The target was an antitoxin Xre/MbcA/ParS-like toxin-binding domain-containing protein from Colwellia.

Target sequence: MNSIIEIERCFTQEELDYLMPLLKKWTRNEPEIIIWFNTYQISACSNQTPCKLCDSGEKEALIQYIKHIEFNGFS

Starting nanobody, numbered sequentially along the chain: DVQLQASGGGSVQAGGSLRLSCVASQNISSLDATGWYRQVPGSQRERVALIKYRGATYAGSVEGRFTISRDNAKNSIYLQMNNLKPEDSAVYYCRALGGGDYWGQGTQVTVSS

Folding the sequences together gives this model.
Amino acid sequence: MNSIIEIERCFTQEELDYLMPLLKKWTRNEPEIIIWFNTYQISACSNQTPCKLCDSGEKEALIQYIKHIEFNGFS
Amino acid sequence: DVQLQASGGGSVQAGGSLRLSCVASQNISSLDATGWYRQVPGSQRERVALIKYRGATYAGSVEGRFTISRDNAKNSIYLQMNNLKPEDSAVYYCRALGGGDYWGQGTQVTVSS
């Protein structure tokens, strides 16, 4: 299965409906969302990747990071 | 603490071009979002162009005319502004979001008809 399913496993459908449109604007194309999810080290989250945050049960921190980018001045 | 210094503003006639530069005091590769905003006195700052991760988005009024870019080796964010119009006249501010929320001091762009 491709790694888009890893993103879909992390979030509820309600969360996906909210987050995926935002993340699609963050990348040049949809495969880059998968690359970001697996590789981008978030400095505000102790340099953990989104994938690591999901796997460690810290999904809420990841959601708040995404909301921070979208609402705290980049809206 | 990241400091941003914007430059490249000036006066230009309609149809002209300018390139704005914003130099960060620290490594910009760790910044989550970077962009350019502009403000005319008495109005709210408005978004002009953003890079979030690797995707660029633009305000509708500048799409096709402005291009935002990053050069991580130079710790710089650029705004190439082509086909400038009098309504583009404003103070332009660069912004970065990472461990904090950082703003540059602004650079004036004046487009005369």

All structures and binding effects reported here came from prediction, not measurement.

The first variant changed the binder's alanine 33 to proline in CDR1, and tyrosine 53 to phenylalanine and arginine 54 to serine in CDR2. Its interface was predicted to bind worse than that of the parent, the best design so far. In the parent, Ala33 lay against target Phe74, Tyr53 against target Trp26, Thr27, Trp36 and Tyr40, and the Arg54 backbone hydrogen-bonded to that of Trp26. The variant could not be placed reliably, and no single edit could be blamed.

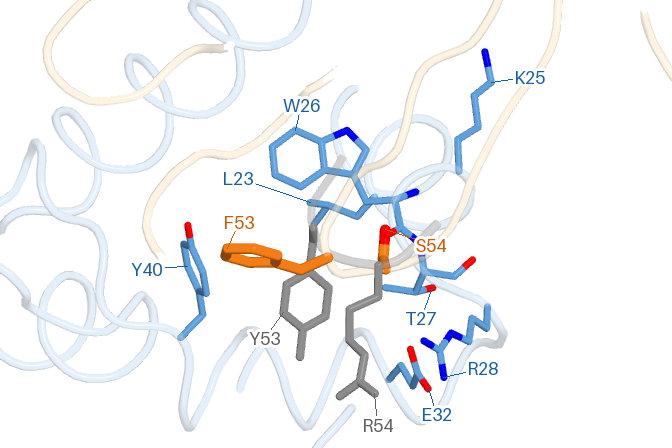
Tyrosine 53 to phenylalanine and arginine 54 to serine, overlaid on the parent's pose near target Trp26, Arg28 and Tyr40, with old side chains gray, new ones orange and target residues blue. In every panel, a dashed line is a polar contact in that particular model; some don't hold up in repeat predictions, and the text doesn't count them.

For glycine 55 to valine in CDR2, predicted affinity was essentially unaltered. Glycine had made a backbone hydrogen bond with target Trp26, whereas valine rested against Trp26 and Thr27. Binder Ser30 and Asp32 gained hydrogen bonds to target Ser43, while Asp32 lost touch with target Ile69. Gains and losses apparently balanced, and the parent stayed.

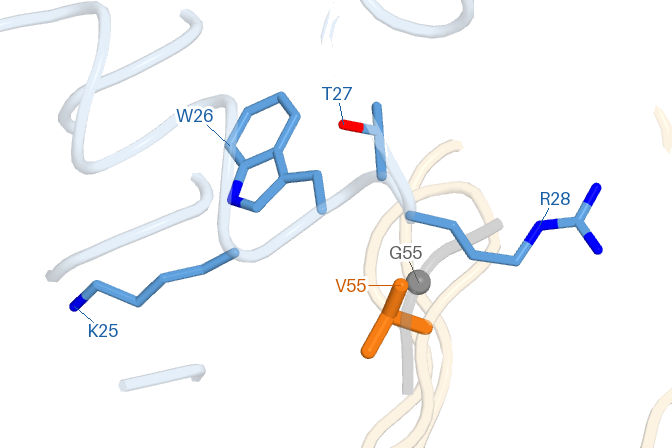
Glycine 55 to valine, beside target Trp26 and Thr27.

Glycine 35 to arginine in CDR1 seemed, in the model, to hurt binding. Glycine had only grazed target Phe74, and the variant had no dependable binding geometry. A long, charged side chain may have been hard to fit where there had been none. The edit was dropped.

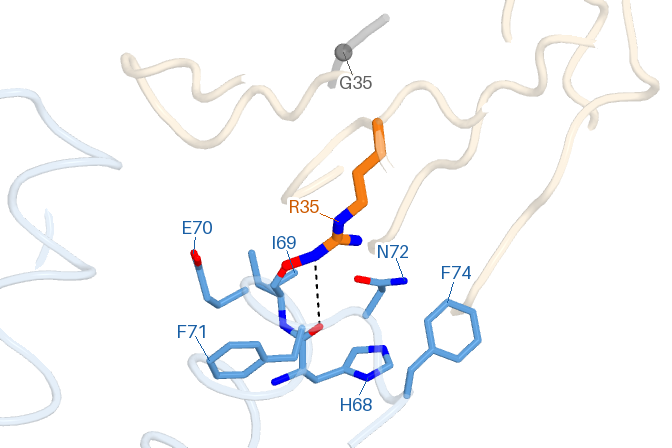
Glycine 35 to arginine, with target Ile69, Glu70 and Phe74.

With lysine 52 to phenylalanine in CDR2, the interface was predicted to bind better. Lysine had lain against target Trp26, Ile69 and Phe74, with a salt bridge to Glu70 and a hydrogen bond to the Phe74 backbone. Phenylalanine gave up those polar links and, as the binder shifted, nestled among target Leu23, Trp26, Thr27, Trp36 and Ile69. Binder Asp32 moved from target Tyr65 and Ile69 toward Ile42 and Ser43. Burying a nonpolar ring in this largely hydrophobic pocket probably outweighed the lost salt bridge. This variant became the parent.

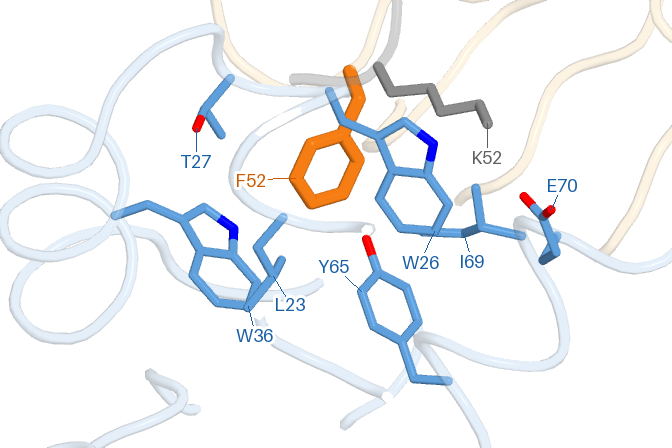
Lysine 52 to phenylalanine, among target Leu23, Trp26, Trp36, Ile69 and Glu70.

Computed affinity improved with threonine 57 to serine, also in CDR2. Both residues leaned on target Lys25, but the variant gained a salt bridge between the binder's framework Glu63 and target Arg28. Removing a methyl group may have let this edge settle closer, though the local contact did not explain the gain. Ser57 was carried forward.

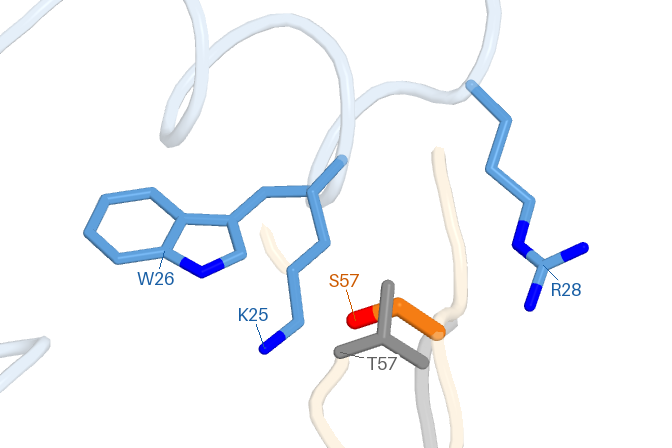
Threonine 57 to serine, near target Lys25 and Arg28.

Leucine 97 to tryptophan in CDR3 was predicted to hurt binding. Both side chains met target His68 and Ile69, and tryptophan added a hydrogen bond to the Ile69 backbone. The binder shifted, however: its Leu50 left target Trp26 and Ile69, and its Asp32 lost a bond to the target Ser43 backbone. Those losses may have outweighed new contacts made by binder Arg47 and Phe52. The parent was kept.

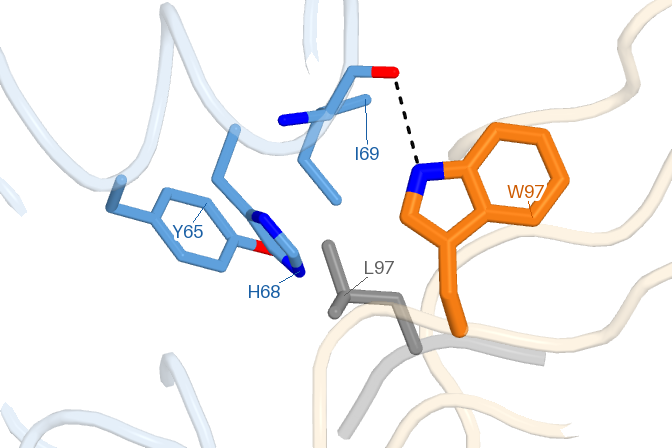
Leucine 97 to tryptophan, beside target His68 and Ile69.

For the phenylalanine 52 to tryptophan variant, the modelled interface bound far worse. The larger ring stayed in the pocket and hydrogen-bonded to target Tyr65, but lost Thr27. Binder Ala56 and Glu63 both let go of target Arg28, and binder Asp32 lost a hydrogen bond to target Ser43. The extra bulk probably disturbed the fit around the pocket, so Phe52 stayed.

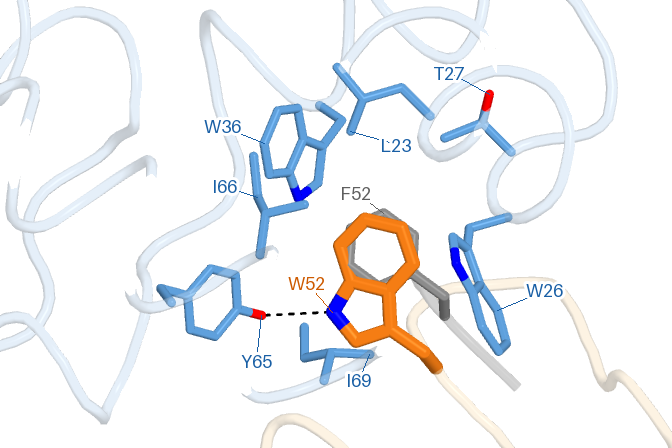
Phenylalanine 52 to tryptophan, among target Leu23, Trp26, Trp36 and Tyr65.

Glycine 55 to valine, now made on the parent carrying Phe52 and Ser57, severely compromised predicted affinity. Glycine had only brushed target Trp26 and Thr27. Valine pressed against Thr27 and Glu32, and neighboring binder Ala56 lost its backbone hydrogen bond to target Arg28. An edit tolerated in the starting pose was rejected here, perhaps because the repositioned loop had less room for a branched side chain.

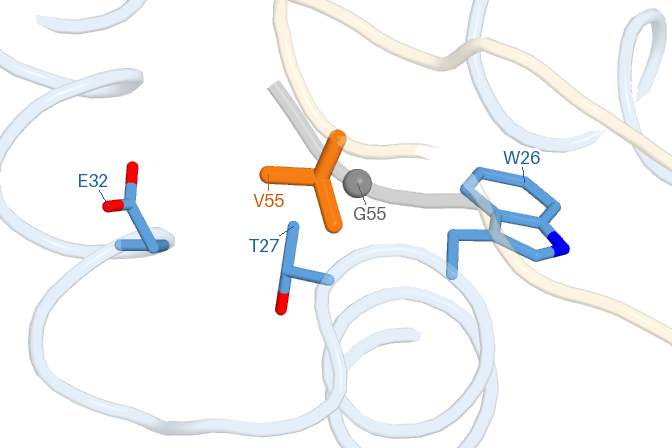
Glycine 55 to valine, near target Trp26, Thr27 and Glu32.

Tyrosine 53 to valine appeared to hurt computed binding badly. Tyrosine had rested on target Trp36 and Tyr40, and with valine no trustworthy pose emerged. A short, branched side chain presumably could not cover that aromatic surface. The parent was unchanged.

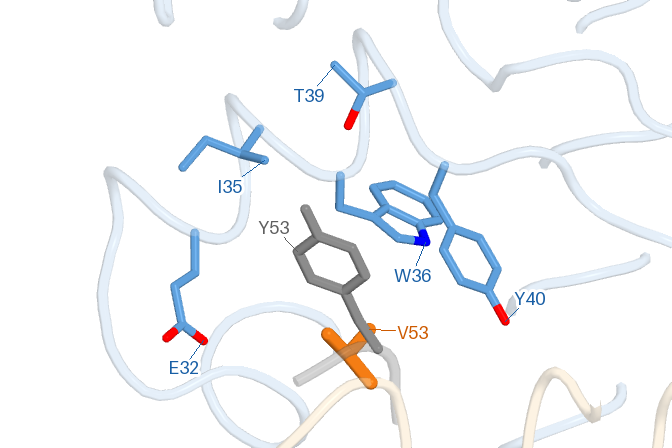
Tyrosine 53 to valine, facing target Trp36 and Tyr40.

The next variant combined threonine 34 to valine in CDR1, tyrosine 53 to phenylalanine and leucine 97 to tryptophan, and was predicted to bind better. Binder position 34 made no lasting target contact before or after. Phe53 kept target Trp36 and Tyr40 and added Ile35, a plausible fit for a ring without a hydroxyl. Trp97 kept target His68 and Ile69 and hydrogen-bonded to the His68 backbone, while binder Arg95 lost its bond to that backbone.

Trp97 alone had been unfavorable on the same parent, so its companions evidently mattered, but none could be credited individually. All three edits entered the new parent.

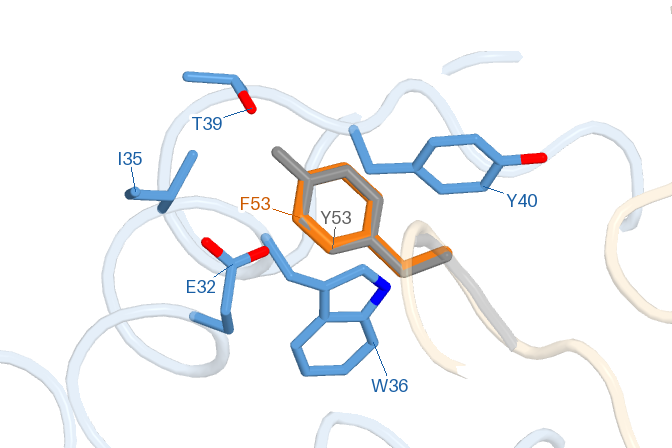
Tyrosine 53 to phenylalanine, with target Ile35, Trp36 and Tyr40.

Serine 30 to threonine and aspartate 32 to phenylalanine in CDR1, together with aspartate 101 to histidine in CDR3, greatly compromised predicted affinity. The Ser30 backbone had bonded to target Ser43. Asp32 had hydrogen-bonded to target Tyr40 and Ser43 and the backbone of Ser43 and Ala44, and Asp101 to target His68 and Ser75. The model found no convincing placement for the variant. Losing the carboxylates was a plausible cause, though the edits were not separated, and all were discarded.

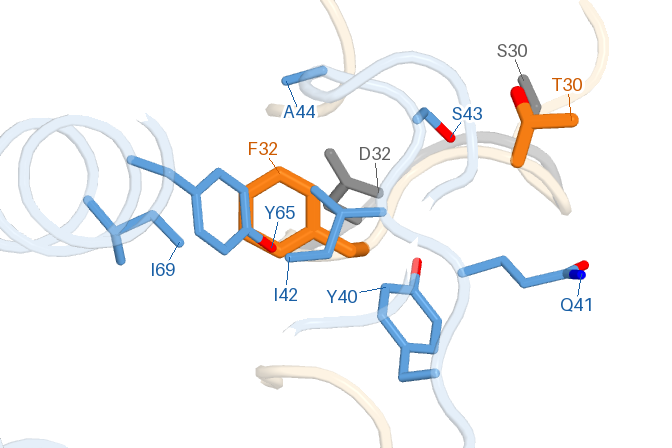
Aspartate 32 to phenylalanine and serine 30 to threonine, overlaid on the parent's pose near target Tyr40, Ser43 and Ala44.

Phenylalanine 53 to methionine, glycine 55 to aspartate and, in CDR3, glycine 98 to tyrosine together seemed very harmful to modelled binding. Met53 retained target Trp36 and Tyr40 but lost Ile35. Where the glycines had made only glancing contact, Tyr98 leaned on target Ser43, and Asp55 met target Thr27 and Arg28, bonding to the latter's backbone but bringing its negative charge near target Glu32. Binder Asp32 also lost its side-chain hold on target Tyr40. Repulsion and poorer packing could both have contributed, and the parent stayed.

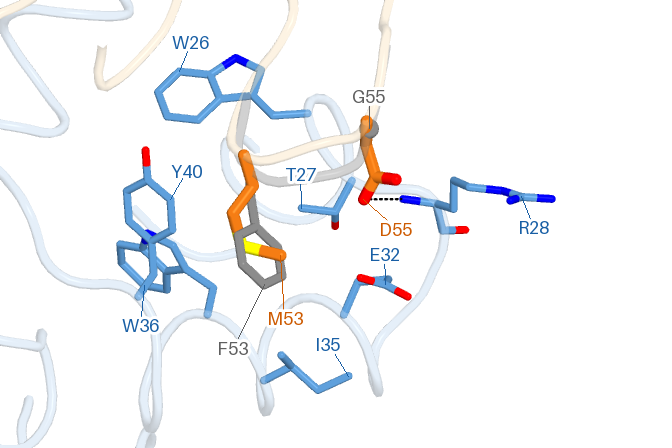
Phenylalanine 53 to methionine and glycine 55 to aspartate, near target Arg28, Glu32, Trp36 and Tyr40.

With aspartate 32 to isoleucine alone, the interface was predicted to bind far worse. Aspartate had sat against target Ile42 and Tyr65 while hydrogen-bonding to Tyr40, Ser43 and Ala44. The isoleucine variant, which was dropped, had no reliable pose. Its side chain could accept no hydrogen bonds, suggesting that this site needed a polar partner despite its hydrophobic neighbors.

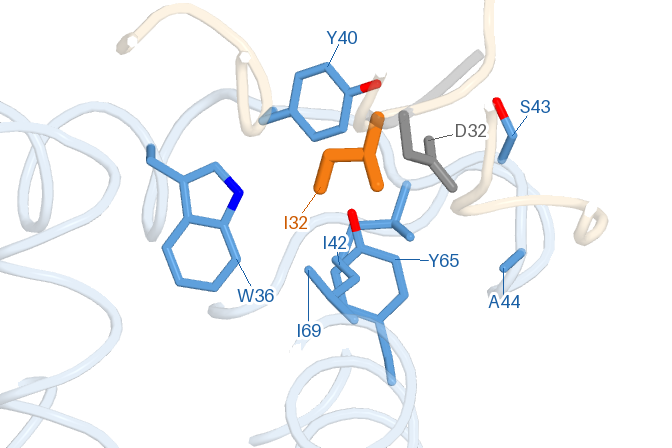
Aspartate 32 to isoleucine, overlaid on the parent's pose beside target Tyr40, Ile42, Ser43 and Ala44.

Computed affinity fell steeply with aspartate 32 to glycine, arginine 95 to isoleucine and aspartate 101 to serine. These edits removed the carboxylate at the target's Ser43 loop and replaced the CDR3 residues that had bonded to the target's Phe71 backbone, His68 and Ser75. No credible complex was predicted, and the parent was retained. The result fitted a need for Asp32 without isolating it.

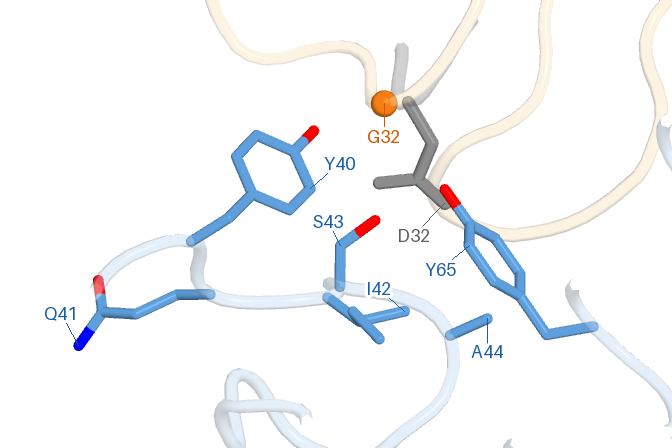
Aspartate 32 to glycine, near target Tyr40, Ser43 and Ala44.

Phenylalanine 52 to tyrosine was predicted to hurt binding severely. Tyrosine hydrogen-bonded to target Trp36 and Tyr65 and reached Tyr40, but lost Leu23, Thr27 and Ile66. Binder Asp32 also pulled away from target Ile42 and Ser43. As with tryptophan, new hydrogen bonds apparently did not repay a disturbed fit, and the parent kept its plain phenyl ring.

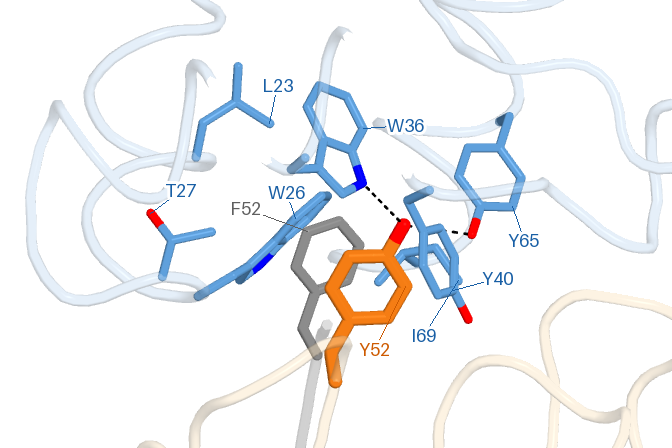
Phenylalanine 52 to tyrosine, among target Leu23, Trp26, Trp36 and Tyr65.

For the variant with phenylalanine 52 to tyrosine, phenylalanine 53 to serine and serine 57 to threonine, the modelled interface bound far worse. The parent's residues had filled the target's Trp26 pocket, covered Ile35, Trp36 and Tyr40, and touched Lys25, respectively. The variant could not be positioned with confidence and was set aside. Tyr52 had already been costly alone, and losing the neighboring ring may have added to the damage.

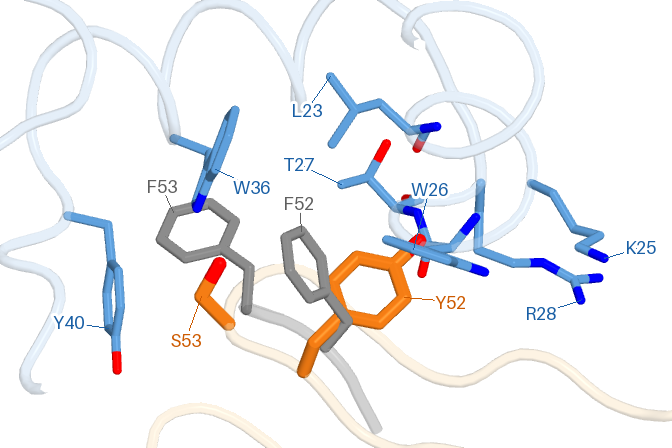
Phenylalanine 52 to tyrosine and phenylalanine 53 to serine, overlaid on the parent's pose near target Trp26, Trp36 and Tyr40.

Phenylalanine 53 to histidine sharply compromised predicted affinity. Phenylalanine had covered target Ile35, Trp36 and Tyr40, whereas the histidine variant had no well-defined pose. A smaller, more polar ring was probably a poor match for this hydrophobic patch, and the parent stood.

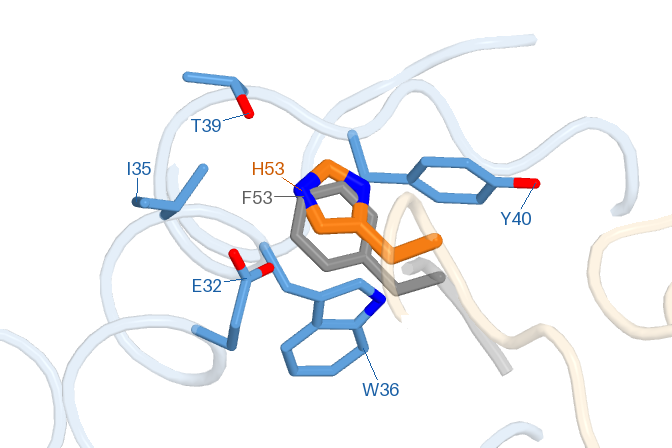
Phenylalanine 53 to histidine, facing target Ile35, Trp36 and Tyr40.

The best design overall carried threonine 34 to valine, lysine 52 to phenylalanine, tyrosine 53 to phenylalanine, threonine 57 to serine and leucine 97 to tryptophan. It had a confidently modelled interface and was predicted to bind far better than the starting nanobody.

Final sequence: DVQLQASGGGSVQAGGSLRLSCVASQNISSLDAVGWYRQVPGSQRERVALIFFRGASYAGSVEGRFTISRDNAKNSIYLQMNNLKPEDSAVYYCRAWGGGDYWGQGTQVTVSS

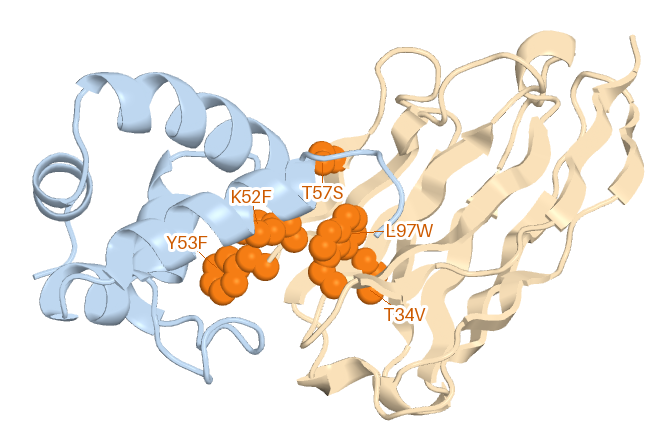
The whole final complex, with the target pale blue, the binder pale orange and side chains that differ from the start shown as orange spheres.

The predictions favored a hydrophobic center held by polar contacts. At binder position 52 they favored phenylalanine, filling the target pocket lined by Leu23, Trp26, Thr27, Trp36, Tyr65, Ile66 and Ile69. At position 53 they favored a six-membered aromatic ring over target Trp36 and Tyr40, and at position 32 an aspartate to accept hydrogen bonds from target Tyr40 and the Ser43 loop.

Around that center, glycine at binder position 55 and serine at 57 went with links from binder Ala56 and Glu63 to target Arg28. The final model also paired binder Arg47 with target Glu70, Arg54 with target Glu32, and Asp101 with target His68 and Ser75, although these were not tested singly. Trp97, against target His68 and Ile69, was favored only alongside Val34 and Phe53.

The predictions argued against tyrosine or tryptophan at binder position 52, valine or histidine at 53, a nonpolar replacement at 32, arginine at 35 in the starting pose, and added bulk at 55 once Phe52 and Ser57 were in place. They repeatedly favored preserving the surrounding fit over gaining a hydrogen bond at the edited residue.